# Designing a minibinder for the sheet edge of archease

The binder covers the edge of a β-sheet and a neighbouring helix on its target, a eukaryotic archease. A sheet edge offers backbone hydrogen bonds to an incoming strand, while the helix offers a surface for side chains.

Target sequence: MFIGGDTLEEAFEQVAMSMFGYMTEIDKVDILMSQDIEADGHDMLSLLFHFLDEFLYVFSAEPYFIAKKVKILSFDRENFKIKARGYGEIFDLDKHPQGTEVKAITYSNMQVHENEDKCELFVIIDI

Starting binder, 65 residues: DEEEEKALKKVKEYLKNIKNASLLIEIRVEKKNGNIYIYQRLFLYDKDQGEQEQLLSIPKKRKAQ

Structure prediction before any mutation:
């Protein structure tokens, strides 16, 4: 298991999966394919914003991919760049009941608190 | 696990009827003795009323090594 600096990566993955869980019936999503995303920022907050926004974008634009599981493939802390992979399938109205619509990721009250053994994130999304 | 799923289902049904609101998602990840523990809380924040209500608190989960 790779753990170096990984509470931050795990926290990013977990907040993304949390958001998707509210958007759809995640129990009804199968892992049939994957989609890669890349995000970059100029600081940690903008990186988090763009990371979440990239996954929201792939859900909101054709072909409408629902990510059930998220794994960060690389996390470049010096240049604020992430490569990540979402696992799931294409949204199908007959299979996936609509959940709560996420209209936007916001910077309001966005916080990233990190120390050696802990990471805590706060993100507000508009519904 | 079963209780967590029930709680999540209740919250998602509640959220279907909410308009003009924001959700505050809190994630906390702690590393201890080579294990990773994850906490998740969800709060409803009403933009019009400026109020905040805790909807969900998922207890610590142990991630396999």
């Amino acid at each position: 298991m790779f753990i170096g600096g990984d509470t931050l990566e795990e926290a990013f993955e977990q907040v993304a999966m949390s958001m998707f869980g509210y958007m759809t019936e995640i129990d009804k999503v199968d892992i049939l394919m994957s989609q890669d995303i890349e995000a970059d920022g100029h600081d940690m907050l903008s990186l988090l914003f763009h990371f979440l926004d990239e996954f929201l974008y792939v859900f909101s634009a054709e072909p409408y991919f629902i990510a059930k599981k998220v794994k960060i493939l690389s996390f470049d802390r010096e240049n604020f760049k992430i490569k990540a992979r979402g696992y799931g399938e294409i949204f199908d109205l007959d299979k996936h009941p609509q959940g709560t619509e996420v209209k936007a990721i916001t910077y309001s009250n966005m916080q990233v608190h990190e120390n050696e053994d802990k990471c805590e994130l706060f993100v507000i999304i508009d519904i | 696990d079963e209780e967590e799923e029930k709680a999540l289902k209740k919250v998602k049904e509640y959220l279907k009827n909410i308009k003009n609101a924001s959700l505050l998602i809190e994630i906390r990840v702690e590393k201890k003795n080579g294990n990773i523990y994850i906490y998740q809380r969800l709060f409803l924040y009403d933009k019009d009323q400026g109020e905040q209500e805790q909807l969900l608190s998922i207890p610590k989960k142990r991630k396999a090594q």

The binder's first strand pairs with the target from Asp117 to Ile127, and its helix and second strand approach target Tyr22. All structures and binding outcomes here are computed predictions, not measurements. Each mutant is made from and compared with the template, the best design so far.

## 1. Leu8→His and Ile27→Met

Binder Leu8 grazes target Tyr22, while Ile27 rests against target Ala11, Gln14 and Val15. Predicted target engagement is comparable to that of the template, which stays.

His8 hydrogen-bonds to Tyr22, but Met27 loses Ala11, and binder Ile25 loses some packing. Gains and losses may cancel.

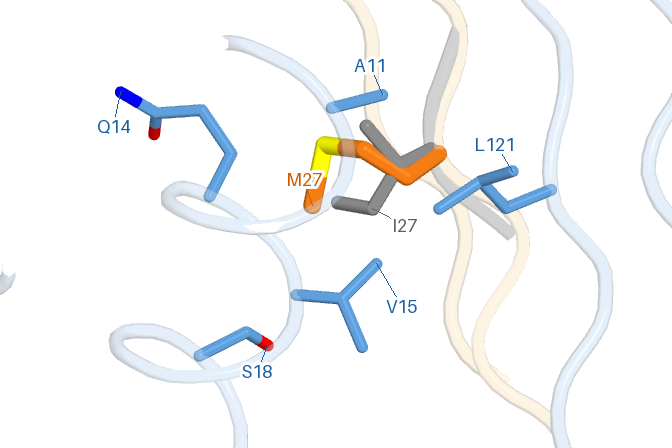
Ile27→Met near target Ala11, Gln14 and Val15, with the old side chain gray, the new one orange and target residues blue. These views use one predicted model apiece and draw its polar contacts as dashes; some don't hold up in repeat predictions, and the text doesn't count them.

## 2. Glu26→Asn and Ser57→Asp

Binder Glu26 lies against target Phe122, near the like charge of target Glu120; Ser57, on the third strand, has no lasting contact. Against the template, the pair is predicted to leave binding about unchanged, and it is not kept.

Asn26 hydrogen-bonds to Glu120 and the backbone of target Leu121. The chemistry looks more suitable, yet brings no clear gain in this combination.

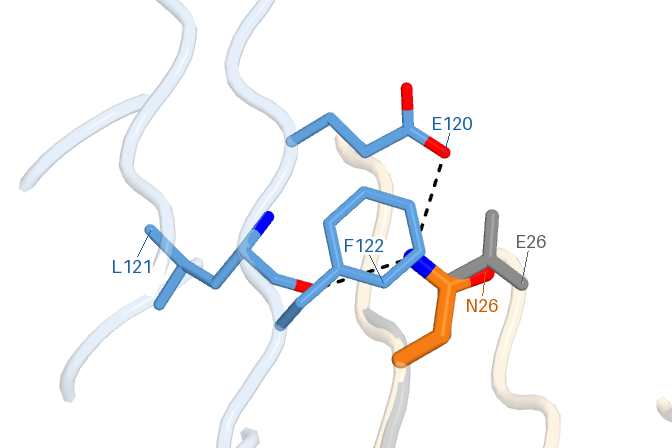
Glu26→Asn beside target Glu120, Leu121 and Phe122.

## 3. Leu8→Tyr and Glu26→Leu

Binder Leu8 lightly meets target Tyr22, and Glu26 touches target Phe122. Compared with the template, these mutations produce looser predicted binding and are dropped.

Leu26 retains Phe122, but the binder shifts, bringing Tyr8 near Phe122 too and breaking the hydrogen bond from binder Ser22 to target Asp126. The shift may explain the loss, though neither mutation is isolated.

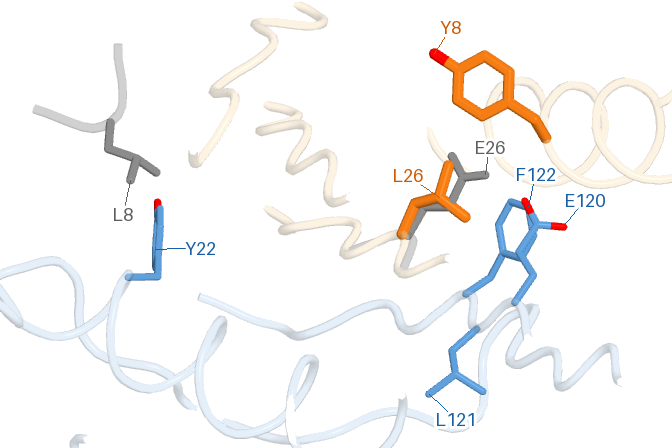
Glu26→Leu and Leu8→Tyr with target Tyr22, Glu120 and Phe122.

## 4. Leu23→Met and Ile36→Val

Binder Leu23 nestles against target Ile125 and Ile127, while Ile36 skims target Asp6 and Glu10. The effect on modelled engagement is negligible, so the template stands.

Met23 touches target Tyr22 and Ile125, and Val36 makes no steady contact. Position 23 seems to accept another flexible hydrophobic residue.

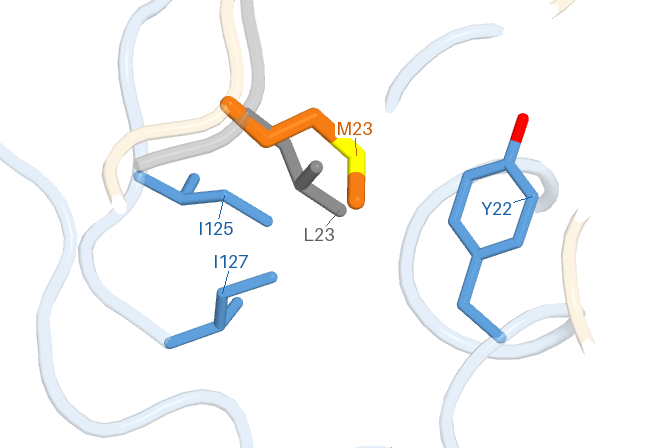
Leu23→Met among target Tyr22, Ile125 and Ile127.

## 5. Glu26→Asn and Lys63→Pro

Binder Glu26 sits near target Glu120, and Lys63, on the third strand, forms a salt bridge with target Glu10. This mutant is predicted to be a better binder and becomes the template.

Asn26 again replaces a like-charge pairing with hydrogen bonds. Pro63 loses contact, but binder Arg62 takes over the bridge to Glu10. Since Asn26 gives no clear gain in mutant 2, Pro63 or the combination may matter.

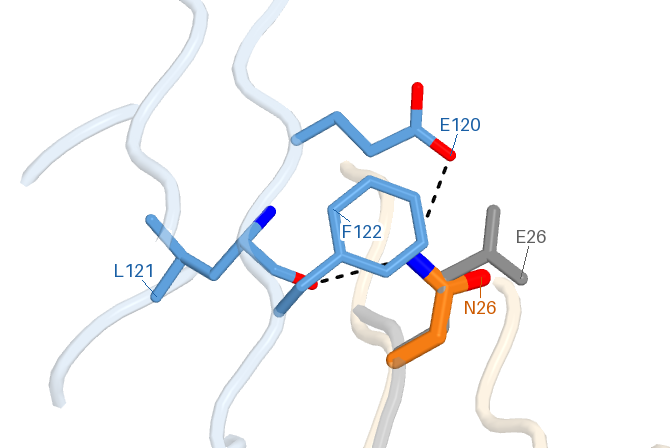
Glu26→Asn with target Glu120, Leu121 and Phe122.

## 6. Asn20→Val and Leu56→Gly

In the new template, binder Asn20 hydrogen-bonds to target Lys103 and pairs with the backbone of target Ile127; Leu56 brushes target Tyr22. The mutations produce far looser predicted binding and are discarded.

Neither new residue holds a contact, and binder Gln40 loses its bond to Tyr22. Valine may release the end of the paired strand, while flexible glycine may destabilize the binder's sheet.

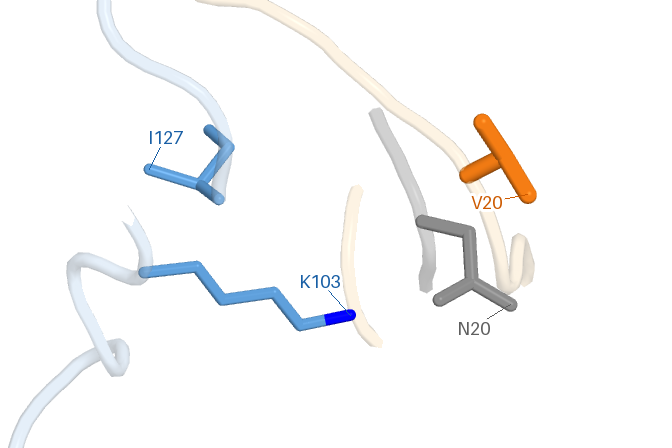
Asn20→Val near target Lys103 and Ile127.

## 7. Leu15→Phe

Leu15, on the binder's helix, just reaches target Thr100 and Ile127. Predicted engagement is reduced relative to the template, so leucine stays.

Phe15 leans on target Tyr22, but binder Asn20 loses its bonds to target Lys103 and Ile127. The larger ring probably disturbs the nearby strand end.

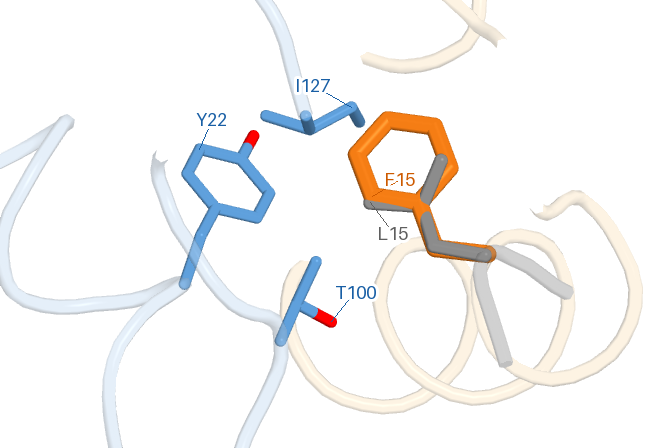
Leu15→Phe with target Tyr22, Thr100 and Ile127.

## 8. Leu23→Glu

Binder Leu23 lies against target Ile125 and Ile127. Against the template, glutamate is predicted to make a poorer binder and is rejected.

Glu23 keeps the backbone pairing and hydrogen-bonds to target Tyr22, but gives up the isoleucine packing. Binder Asn20 and Ser22 also lose their hydrogen bonds. A charge apparently suits this oily patch less than leucine or methionine does.

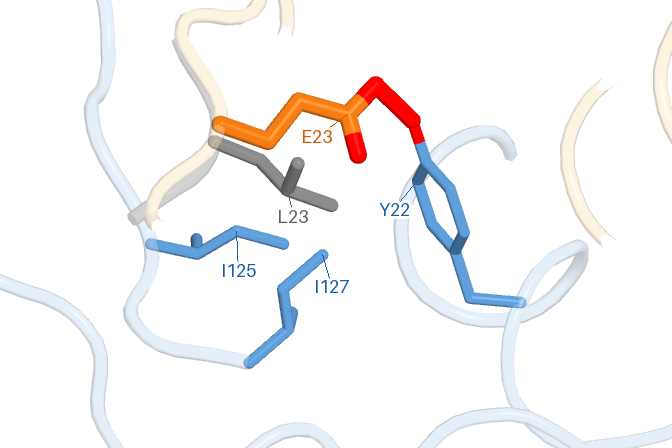
Leu23→Glu beside target Tyr22, Ile125 and Ile127.

## 9. Ile25→Lys

Binder Ile25, midway along the paired strand, fits among target Val15, Tyr22 and Ile125. Lysine produces far looser computed binding than the template and is not kept.

The mutant cannot be placed reliably on the target, so its contacts are unknown. The cost of burying a charge among hydrophobic residues is the likely cause.

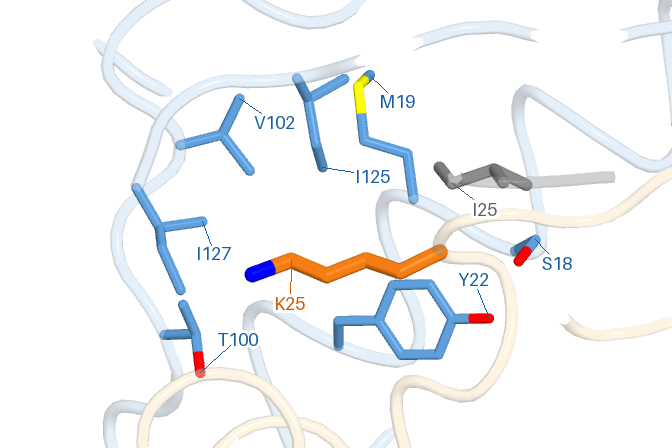
Ile25→Lys, overlaid on the template's pose, near target Tyr22, Ile125 and Ile127.

## 10. Arg28→Ala

Binder Arg28 runs alongside target Lys118 and Glu120. Expected engagement is comparable to that of the template, which is retained.

Ala28 still touches Glu120, suggesting that the long, charged side chain adds little.

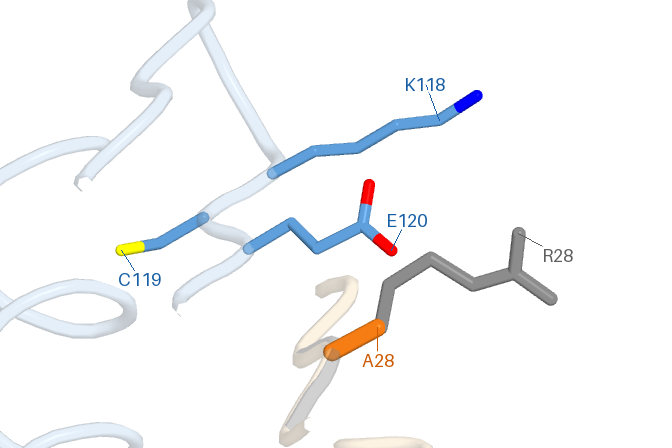
Arg28→Ala near target Lys118, Cys119 and Glu120.

## 11. Leu15→Ile and Ala21→Pro

Binder Leu15 grazes target Thr100 and Ile127, and Ala21 pairs with the backbone of Ile127. The mutant is predicted to bind more poorly than the template and is set aside.

Both new side chains touch Ile127, but binder positions 20 and 21 lose their backbone pairing. Proline lacks an amide hydrogen, which is a plausible cause, although Ile15 may contribute.

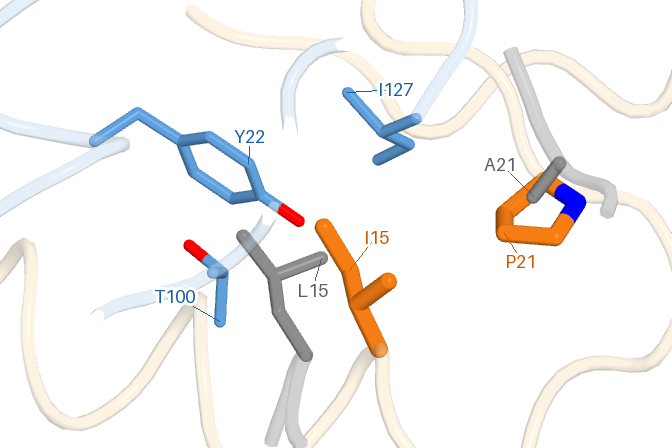
Ala21→Pro and Leu15→Ile with target Tyr22, Thr100 and Ile127.

## 12. Lys12→Arg

From the binder's helix, Lys12 hydrogen-bonds to the backbones of target Gly21 and Thr24 and touches target Tyr22. Arginine produces tighter predicted binding, and this mutant becomes the template.

Arg12 keeps those interactions and also settles against target Thr24, Glu25 and Gly99. Its broad, flat guanidinium group probably fills the site more fully while preserving the charge.

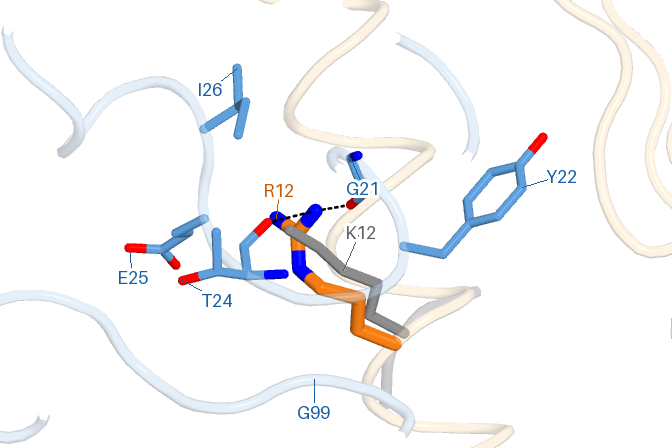
Lys12→Arg among target Gly21, Tyr22, Thr24, Glu25 and Gly99.

## 13. Gln49→Glu

Gln49 sits in a binder loop without a persistent target contact. Modelled engagement is about the same, and the template is unchanged.

Glu49 makes no steady contact either, which probably explains the tolerance.

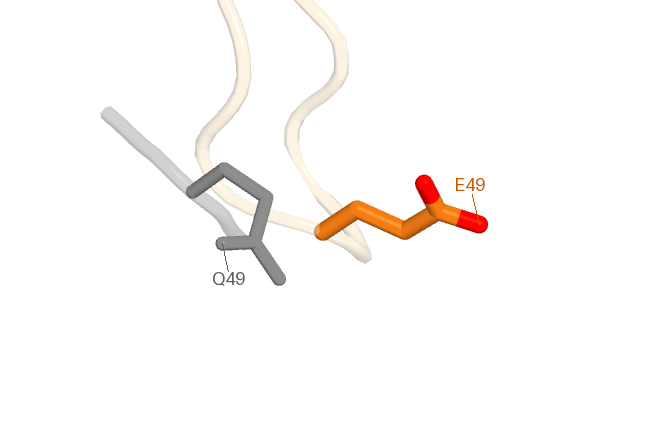
Gln49→Glu, with no target residue near enough to draw.

## 14. Gln40→Glu and Leu42→Val

On the binder's second strand, Gln40 hydrogen-bonds to target Ser18 and Tyr22, and Leu42 rests on Tyr22. Against the template, the pair is predicted to weaken binding and is dropped.

The hydrogen bonds and ring contact survive, but binder Ile25 loses touch with Tyr22. A partly buried charge or the shorter valine could be responsible; the contacts do not settle which.

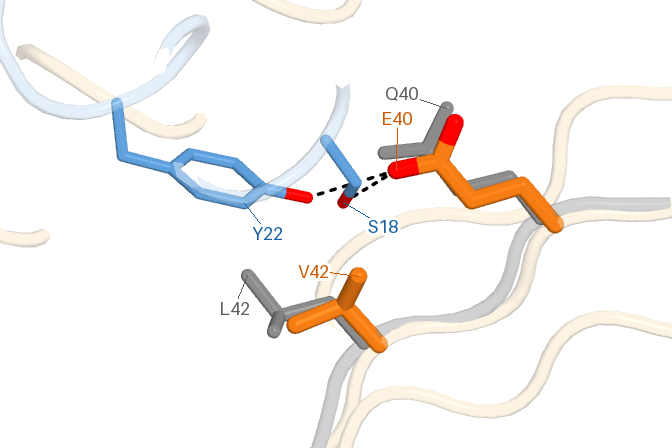
Gln40→Glu and Leu42→Val beside target Ser18 and Tyr22.

## 15. Leu42→Val and Lys47→His

Binder Leu42 meets target Tyr22, and loop residue Lys47 forms a salt bridge with target Asp126. The mutations give looser predicted binding, so the template stays.

Val42 still reaches Tyr22, but His47 loses the bridge and binder Gln40 releases target Ser18. Valine is suspect because mutant 14 shares it, but it is never tested alone.

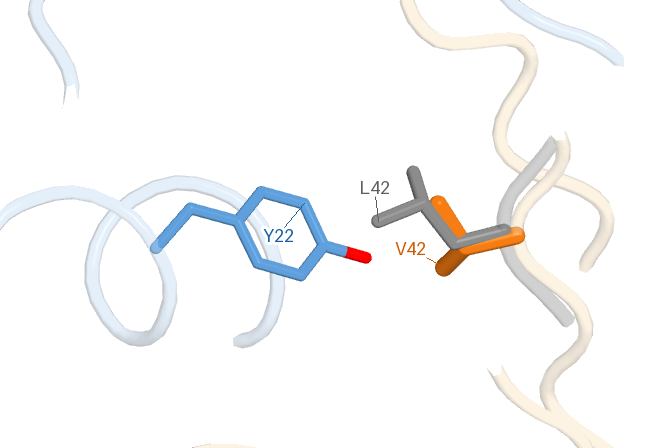
Leu42→Val next to target Tyr22.

## 16. Asn26→Val and Gln40→Val

Binder Asn26 hydrogen-bonds to target Glu120 and Leu121, as Gln40 does to target Ser18 and Tyr22. Predicted engagement is reduced relative to the template, and neither mutation is kept.

Val26 retains target Phe122, while Val40 only skims target Gln14 and Ser18. Valine suits strands, but the loss of side-chain hydrogen bonds probably outweighs that.

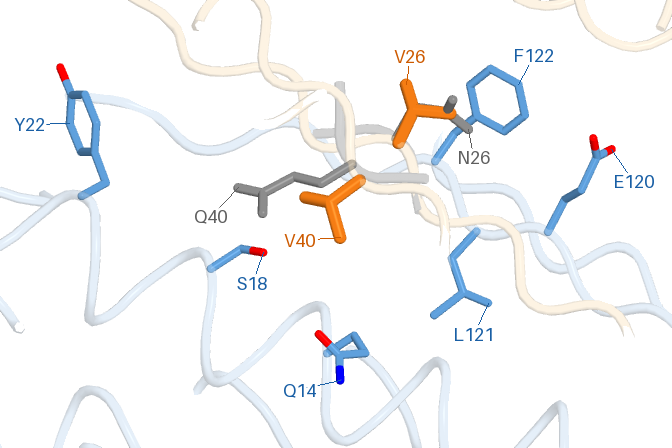
Asn26→Val and Gln40→Val with target Ser18, Tyr22, Glu120 and Phe122.

## What the target wants

The best design is mutant 12, which carries Lys12→Arg, Glu26→Asn and Lys63→Pro and is predicted to bind far better than the starting binder.

Final sequence: DEEEEKALKKVREYLKNIKNASLLINIRVEKKNGNIYIYQRLFLYDKDQGEQEQLLSIPKKRPAQ

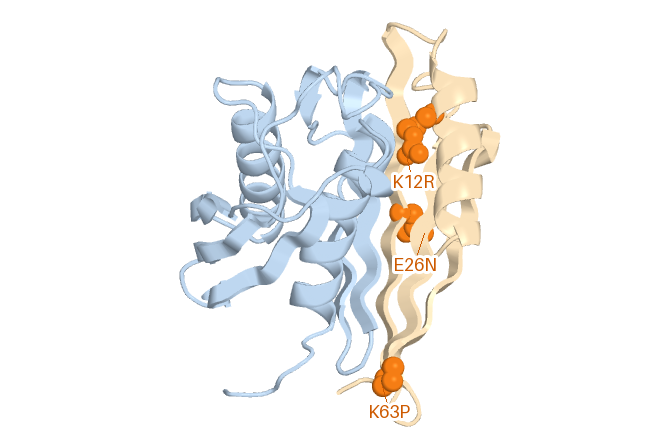
The final complex, with the target pale blue, the binder pale orange and side chains that differ from the start as orange spheres.

The predictions favor a binder strand paired along the target's sheet edge from position 20 to 31, with hydrophobic side chains at 23, 25 and 27. Asn20 appears to secure one end, since every mutant seen to lose its bonds is predicted to bind less well.

Around that strand, they favor arginine at binder position 12 and leucine over phenylalanine at 15. Paired mutations lend less certain support to neutral amides at 26 and 40, leucine at 42, and positive charges facing target Glu10 and Asp126. Binder positions 28 and 49 tolerate the changes tried. The changes to avoid are charges at 23 and especially 25, and probably proline wherever the backbone must donate a hydrogen bond.